Researcher: The target is a HEPN domain-containing protein from Cyanobacteriota: MTPEQQRLLEKAERSLQAAEELNQKGFAEFAASRGYYAMFYIATAFLEGEGLAYSKHSAVIAAFGERFARPQRVPREFHRYLIDAERTRLRGDYNTDPNITQADADQIIQRTIEILNFAKANIDSLSP

The starting antibody Fv, numbered sequentially along each of VH and VL, is: VH: EVQLVQSGAEVKKPGESLKISCKGSGYTFTSGNIGWVRQMPGKGLEWMGIIYTHILFTRYSPSFQGQVTISADKSITTAYLQWSSLKASDTAMYYCARDYYDEDVDGLDLWGQGTLVTVSS VL: DIVMTQTPLSSPVTLGQPASISCRSSQSLVFWDDIIDLSWLQQRPGQPPRLLIYEASNRVSGVPDRFSGSGAGTDFTLKISRVEAEDVGVYYCMQQFESPYTFGGGTKVEIK

Here is the predicted structure of the unmutated complex.
């Protein structure tokens, strides 16, 4: 694992912790946002292992899908989880009536836990 | 000669343990994942789970989570399906299949011959 | 779980005549890059399943060209242009769009 990959996974873990706290306190839309950023940092960590970096969220999501999910280097549903989380974040960040529930945020949190555990266990086996 | 060869038929009693095998040959074992499929007598196909052979990561159908263990040994190119305590309802044909992706195919492109498991009191 | 519904359950056909099998998914199977995670399997009597079609319409190498797959979204069709004796068996559609992967109930093709 490169130092940057390690920093990104640590950042993901802190974002997940923030998401859990926010949801417990009834801030579901903000919890969903932090859960998305946790997944985003994990996807970025996988791409860093390939020597790739992108400035746009959409490019990170697309590259993760193409490089990791499509060839089944990771479970393909991880790409869907990231896409679904981004959609939820955009609703919460830019909508005055986002309709994001604690259950929605809980789903994102549980999916983030799954992806983070997978990355911690397997990211070194997937690096060049 | 790319193939998956499964272990032979089994006759067991309820409560006994069992581990059946699926040996891949003629291809790079870690280039494809191994899924397990159940077919109960006279019934259709049920996906049980998959092992990602390059990292030994497993996923189970919820219906089979906690009911079986999927594993593999890369050094002998073999995947396994295991029960700790068989039930009469486990009587079925069990297939392993390679879940493979390249420019020419995507899916369960190679199947074992099946292992018939009979559990009777 | 994605439910896969096949019709008909049984398709008796005269040798040399066409057969058509329908498969409907409970949700879209279109992947993020327009790839459709729908496969067709053939199981001849007493044999393991065999992959015929992947990504809804692509024939696996060695599968005769009388087999064709089509469809998009939630509605998929497998066609056999001229049924031969060796085509007797049960046909399954299968989705690999999301875990757990699921099969249709099967369609038995048999000769009248």
């Amino acid at each position: 694992m490169t130092p940057e990959q390690q920093r990104l996974l640590e950042k993901a873990e802190r974002s997940l912790q923030a998401a859990e706290e926010l949801n417990q306190k009834g801030f579901a839309e903000f919890a969903a946002s932090r859960g998305y950023y946790a997944m985003f940092y994990i996807a970025t960590a996988f791409l860093e292992g390939e020597g790739l970096a992108y400035s746009k969220h959409s490019a990170v999501i697309a590259a993760f899908g193409e490089r990791f999910a499509r060839p089944q280097r990771v479970p393909r549903e991880f790409h869907r989880y990231l896409i679904d989380a981004e959609r939820t974040r955009l609703r919460g960040d830019y909508n005055t009536d986002p309709n994001i529930t604690q259950a929605d945020a809980d789903q994102i949190i549980q999916r983030t836990i799954e992806i983070l555990n997978f990355a911690k266990a397997n990211i070194d086996s997937l690096s060049p | 000669e790319v193939q998956l060869v499964q272990s032979g038929a089994e006759v067991k009693k309820p409560g006994e343990s069992l581990k059946i095998s699926c040996k891949g040959s003629g291809y790079t074992f870690t280039s494809g994942n191994i899924g397990w499929v159940r077919q109960m007598p006279g019934k259709g196909l049920e996906w049980m789970g998959i092992i990602y052979t390059h990292i030994l990561f497993t996923r189970y159908s919820p219906s089979f989570q906690g009911q079986v263990t999927i594993s593999a040994d890369k050094s002998i190119t073999t995947a396994y399906l295991q029960w700790s305590s068989l039930k009469a309802s486990d009587t079925a044909m069990y297939y392993c299949a390679r879940d493979y992706y390249d420019e020419d195919v995507d899916g369960l492109d190679l199947w074992g011959q099946g292992t018939l498991v009979t559990v009777s009191s | 779980d994605i439910v896969m519904t096949q019709t008909p359950l049984s398709s008796p056909v005269t040798l040399g005549q066409p057969a058509s099998i329908s498969c409907r998914s409970s949700q879209s199977l279109v992947f993020w890059d327009d790839i459709i995670d729908l496969s067709w399997l053939q199981q001849r009597p007493g044999q393991p399943p065999r992959l015929l079609i992947y990504e809804a319409s692509n024939r696996v190498s060695g599968v005769p060209d009388r087999f064709s797959g089509s469809g998009a979204g939630t509605d998929f069709t497998l066609k056999i242009s001229r049924v031969e004796a060796e085509d007797v068996g049960v046909y399954y559609c299968m989705q690999q769009f999301e875990s757990p992967y699921t099969f249709g109930g099967g369609t038995k093709v048999e000769i009248k």

Modeller: All structures and binding outcomes discussed here are computed predictions, not measurements.

Researcher: What is the expected outcome of VH tyrosine 101 to serine, relative to the start?

Modeller: Binding is likely to be greatly impaired. In CDR-H3, Tyr101 lies against the target's Arg70 and Pro71, and with serine the complex cannot be modelled reliably. A small polar group probably cannot replace the ring's broad surface. Tyrosine stays.

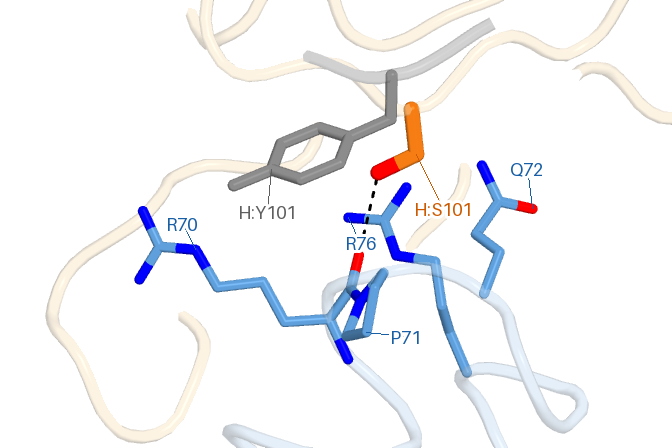
VH tyrosine 101 to serine, with the old side chain gray, the new one orange, and target Arg70, Pro71, Gln72 and Arg76 blue. In every panel, a dashed line is a polar contact in that particular model; a bond that most other predictions lack is treated as absent in the text.

Researcher: Would VH asparagine 33 to glycine be a gain or a loss?

Modeller: A large predicted loss, so it is dropped. Asn33, in CDR-H1, only grazes target Gln72, and the glycine variant has no dependable bound structure. So faint a contact does not explain the size of the loss, though glycine may loosen the loop.

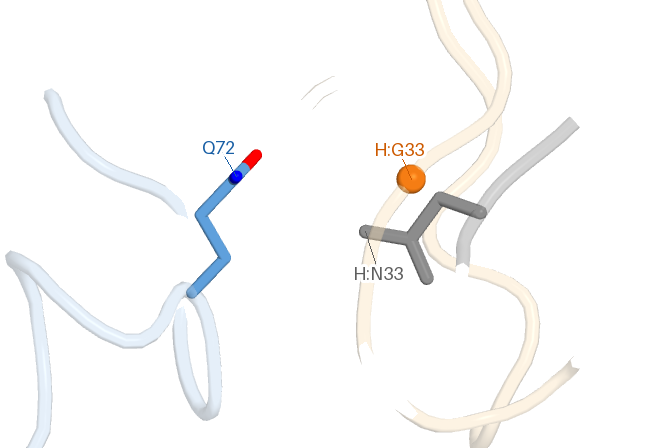
VH asparagine 33 to glycine, beside target Gln72.

Researcher: Does VL tyrosine 101 to arginine help, hurt or make no difference?

Modeller: It is predicted to be neutral. Either side chain at this CDR-L3 position just brushes target Gln72, which may be why trading a ring for a positive charge matters little. The start remains the best design so far.

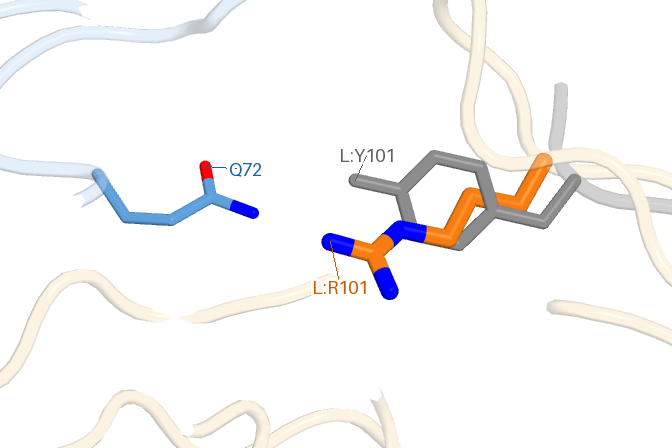
VL tyrosine 101 to arginine, beside target Gln72.

Researcher: How is VH phenylalanine 57 to valine expected to compare?

Modeller: Much worse, by prediction. Phe57, in CDR-H2, rests on the target's Pro75 and Phe118, while valine leaves the binding arrangement uncertain. Valine is also hydrophobic, so I infer that this patch needs the reach and flat face of the ring. Phenylalanine is kept.

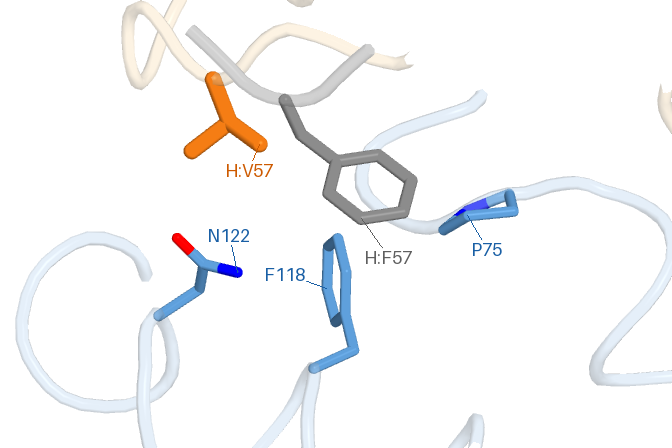
VH phenylalanine 57 to valine, with target Pro75, Phe118 and Asn122.

Researcher: Is VH isoleucine 55 to arginine a gain or a loss?

Modeller: A large computed loss, and isoleucine stays. This CDR-H2 residue sits against the target's Phe118 and Asn122, and arginine yields no trustworthy placement of the antibody. A long, positively charged side chain may be hard to accommodate there, particularly with target Arg73 nearby.

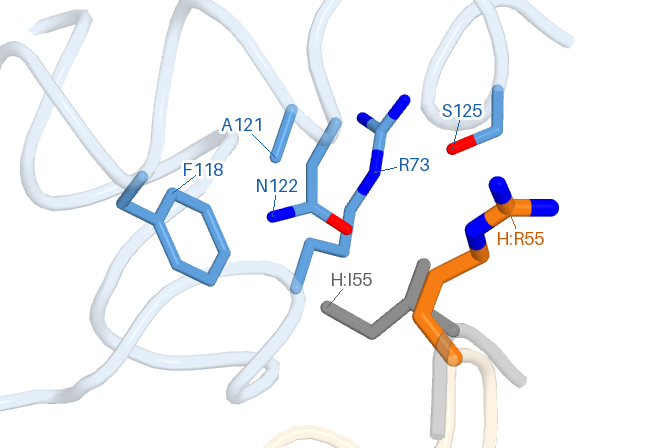
VH isoleucine 55 to arginine, with target Arg73, Phe118, Asn122 and Ser125.

Researcher: How would you rate VL aspartate 37 to leucine?

Modeller: It helps predicted binding and gives the best design so far. Asp37, in CDR-L1, forms a salt bridge with target Arg76, whereas leucine hardly reaches that residue. The contacts alone do not explain the gain. Possibly, since VH Asp106 already pairs with Arg76, a second carboxylate costs more to strip of water than it returns.

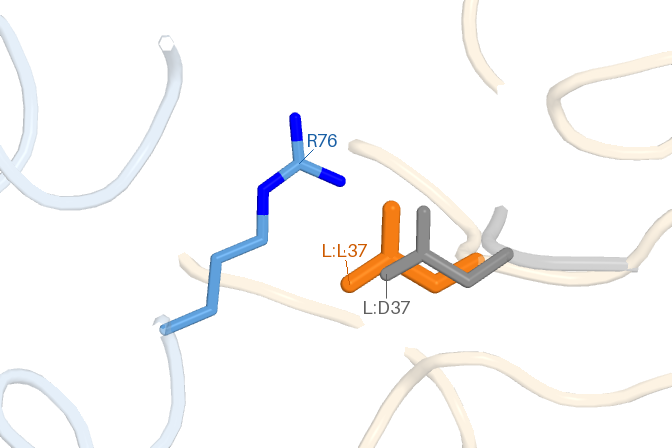
VL aspartate 37 to leucine, beside target Arg76.

Researcher: With that leucine carried forward, what should VH asparagine 33 to threonine do?

Modeller: It is expected to impair binding, so asparagine remains. Threonine makes fuller contact with target Gln72 than asparagine does, yet that brings no benefit. Its branched shape or shorter polar reach may suit the site less well than an amide.

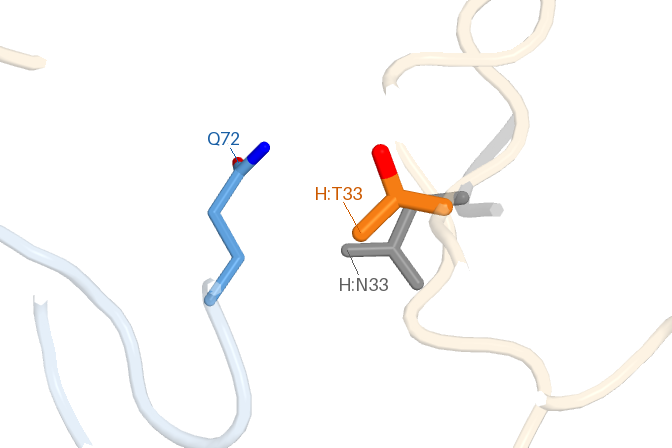
VH asparagine 33 to threonine, beside target Gln72.

Researcher: Would binding gain or lose from VH tyrosine 101 to asparagine?

Modeller: It loses in the prediction. Asparagine keeps no stable hold on the target, giving up the ring's contacts with Arg70 and Pro71. VH Tyr100 picks up target Pro71, but VL Phe31 loses target Arg70 and VL Trp32 loses target Glu66. This suggests that the tyrosine, which is retained, also helps seat the neighbouring loop.

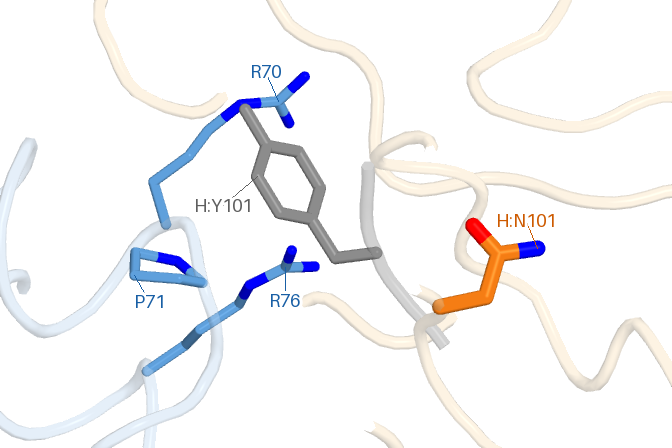
VH tyrosine 101 to asparagine, with target Arg70, Pro71 and Arg76.

Researcher: Is VH aspartate 99 to serine helpful, harmful or neutral?

Modeller: Helpful, as modelled, and it joins the best design so far. Both residues hydrogen-bond from CDR-H3 to target Gln72, and on the other chain VL Ser99 gains a hydrogen bond to target Glu77. Glutamine is neutral, so a small hydroxyl may satisfy it without the cost of burying a charge.

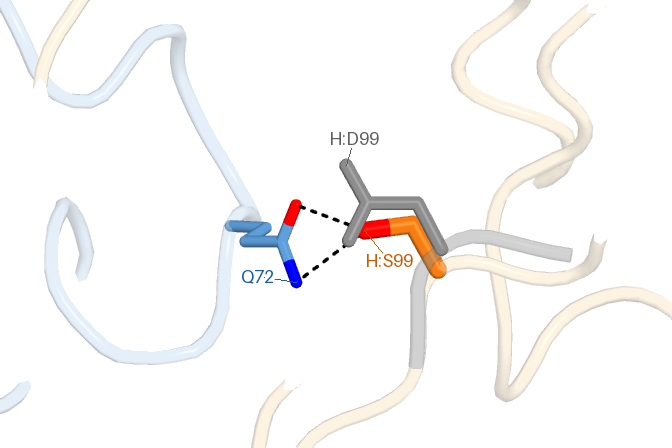
VH aspartate 99 to serine, beside target Gln72.

Researcher: What is the expectation for VL tryptophan 32 to tyrosine?

Modeller: Predicted binding is comparable to the best design so far. Trp32, in CDR-L1, covers the target's Ala62, Gly65, Glu66 and His79, while tyrosine keeps only His79. An aromatic ring against that histidine may supply most of what this position contributes. Tryptophan stays.

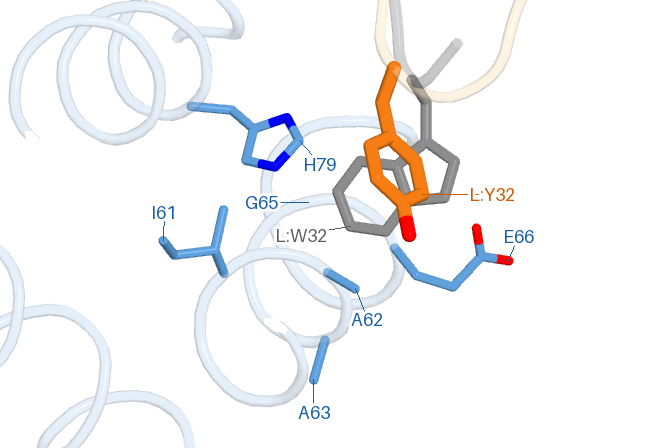
VL tryptophan 32 to tyrosine, with target Ala62, Gly65, Glu66 and His79.

Researcher: Would VL phenylalanine 31 to tryptophan be a gain or a loss?

Modeller: A large predicted gain, and it is carried forward. Phe31, in CDR-L1, meets the target's Ala69, Arg70 and His79. Tryptophan keeps these, extends to target Arg76 and hydrogen-bonds to His79. Meanwhile VL Leu37 loses touch with Arg76, and VL Glu55 loses its salt bridge to Arg70. The larger ring, with its hydrogen-bond donor, seems to more than compensate.

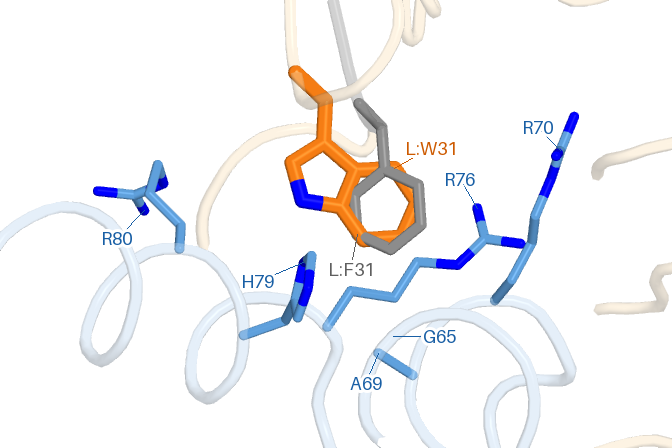
VL phenylalanine 31 to tryptophan, with target Ala69, Arg70, Arg76 and His79.

Researcher: How does VH isoleucine 55 to serine rate?

Modeller: Neutral in the prediction, so isoleucine is kept. By now Ile55 contacts the target's Phe118, Asn122, Ser125 and Leu126, and serine retains only Asn122. That extra packing appears dispensable, which suggests that arginine's earlier penalty comes from its bulk or charge.

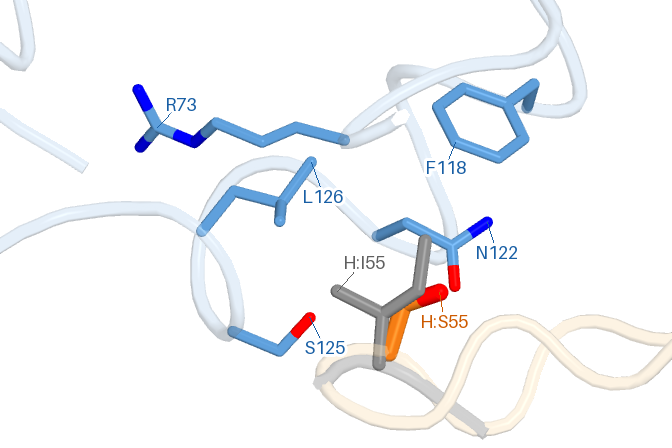
VH isoleucine 55 to serine, with target Phe118, Asn122, Ser125 and Leu126.

Researcher: What is expected of VH asparagine 33 to glycine in the best design so far?

Modeller: Binding is again predicted to be impaired. Asn33 now hydrogen-bonds to the backbone of target Gln72, and glycine makes no lasting contact. VH Tyr52 also loses target Gln72 and Val74, and VH Ile55 loses target Ser125, although VL Glu55 regains its salt bridge to target Arg70. Asparagine may help position CDR-H2, and it stays.

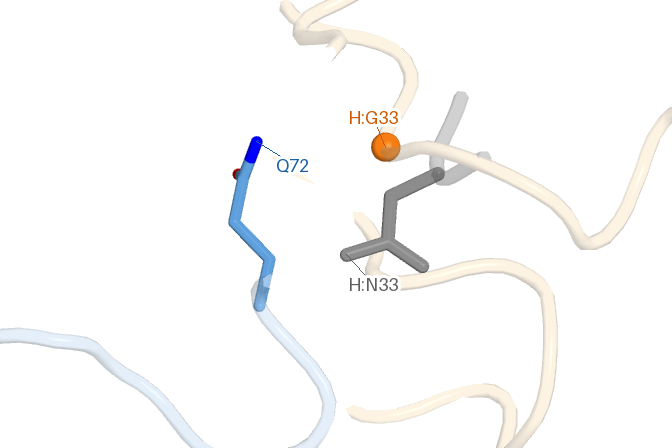
VH asparagine 33 to glycine, with target Gln72.

Researcher: Is VH histidine 54 to glutamate a gain or a loss?

Modeller: A computed gain, and it is adopted. His54, in CDR-H2, leans on target Leu126. Glutamate preserves that contact while adding a salt bridge to target Arg73 and a hydrogen bond to the backbone of target Ser127. A carboxylate plausibly suits this spot because it can answer both a positive charge and a backbone donor.

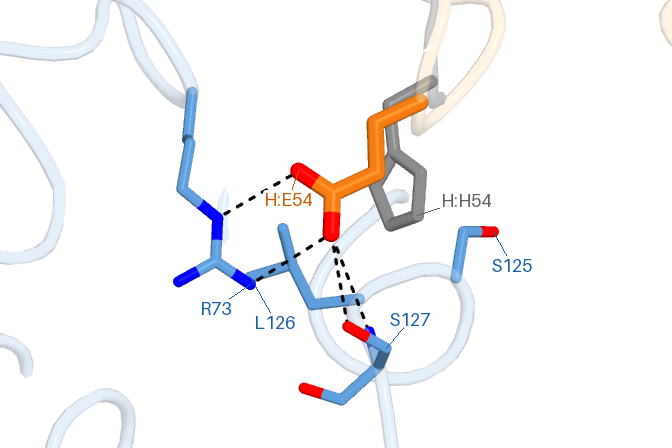
VH histidine 54 to glutamate, with target Arg73, Leu126 and Ser127.

Researcher: Does VL glutamate 55 to glutamine help, hurt or neither?

Modeller: Neither, by prediction, so glutamate remains. Glu55, in CDR-L2, only skims target Arg70, and glutamine has no consistent partner. Arg70 loses its hydrogen bond with VH Tyr101 and its contact with VL Ile35, but gains contact with VL Trp32. The charge here seems to matter little in this design.

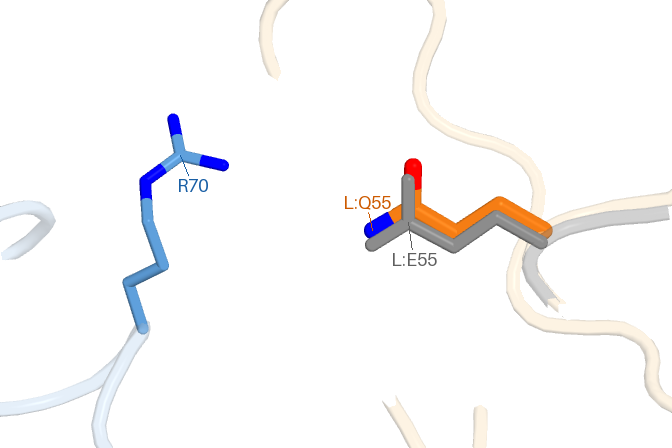
VL glutamate 55 to glutamine, beside target Arg70.

Researcher: Which design is best overall?

Modeller: It combines four substitutions: VH histidine 54 to glutamate, VH aspartate 99 to serine, VL phenylalanine 31 to tryptophan and VL aspartate 37 to leucine. It is predicted to bind far better than the start, and its interface is modelled with confidence.

Its sequence is: VH: EVQLVQSGAEVKKPGESLKISCKGSGYTFTSGNIGWVRQMPGKGLEWMGIIYTEILFTRYSPSFQGQVTISADKSITTAYLQWSSLKASDTAMYYCARSYYDEDVDGLDLWGQGTLVTVSS VL: DIVMTQTPLSSPVTLGQPASISCRSSQSLVWWDDIILLSWLQQRPGQPPRLLIYEASNRVSGVPDRFSGSGAGTDFTLKISRVEAEDVGVYYCMQQFESPYTFGGGTKVEIK

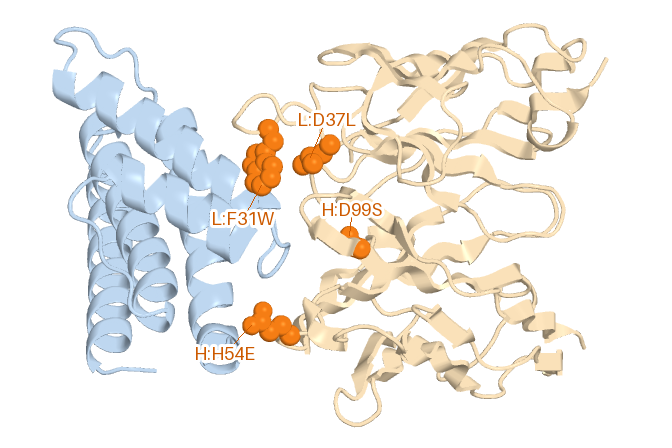
The whole final complex, with the target pale blue, the binder pale orange and the side chains that differ from the start as orange spheres.

Researcher: What does this target want from a binder?

Modeller: The predictions favor large aromatic side chains at three places: tyrosine at VH 101 against target Arg70 and Pro71, phenylalanine at VH 57 against target Phe118, and tryptophan at VL 31 among target Ala69, Arg70, Arg76 and His79. VL 32 accepts either tryptophan or tyrosine. Around target Gln72 they favor neutral hydrogen-bonding groups, with asparagine at VH 33 and serine at VH 99.

Charge is favored selectively. VH Glu54 pairs with target Arg73, yet leucine is preferred to aspartate at VL 37, and VL 55 tolerates losing its charge. The final model also pairs VH Arg59 with target Glu77 and Glu114, VH Asp106 with target Arg76, and VL Glu98 with target Arg80, though no trial tests those positions.

The predictions argue against shrinking the rings at VH 57 and VH 101, placing glycine or threonine at VH 33, or putting arginine at VH 55, where isoleucine and serine fare about equally.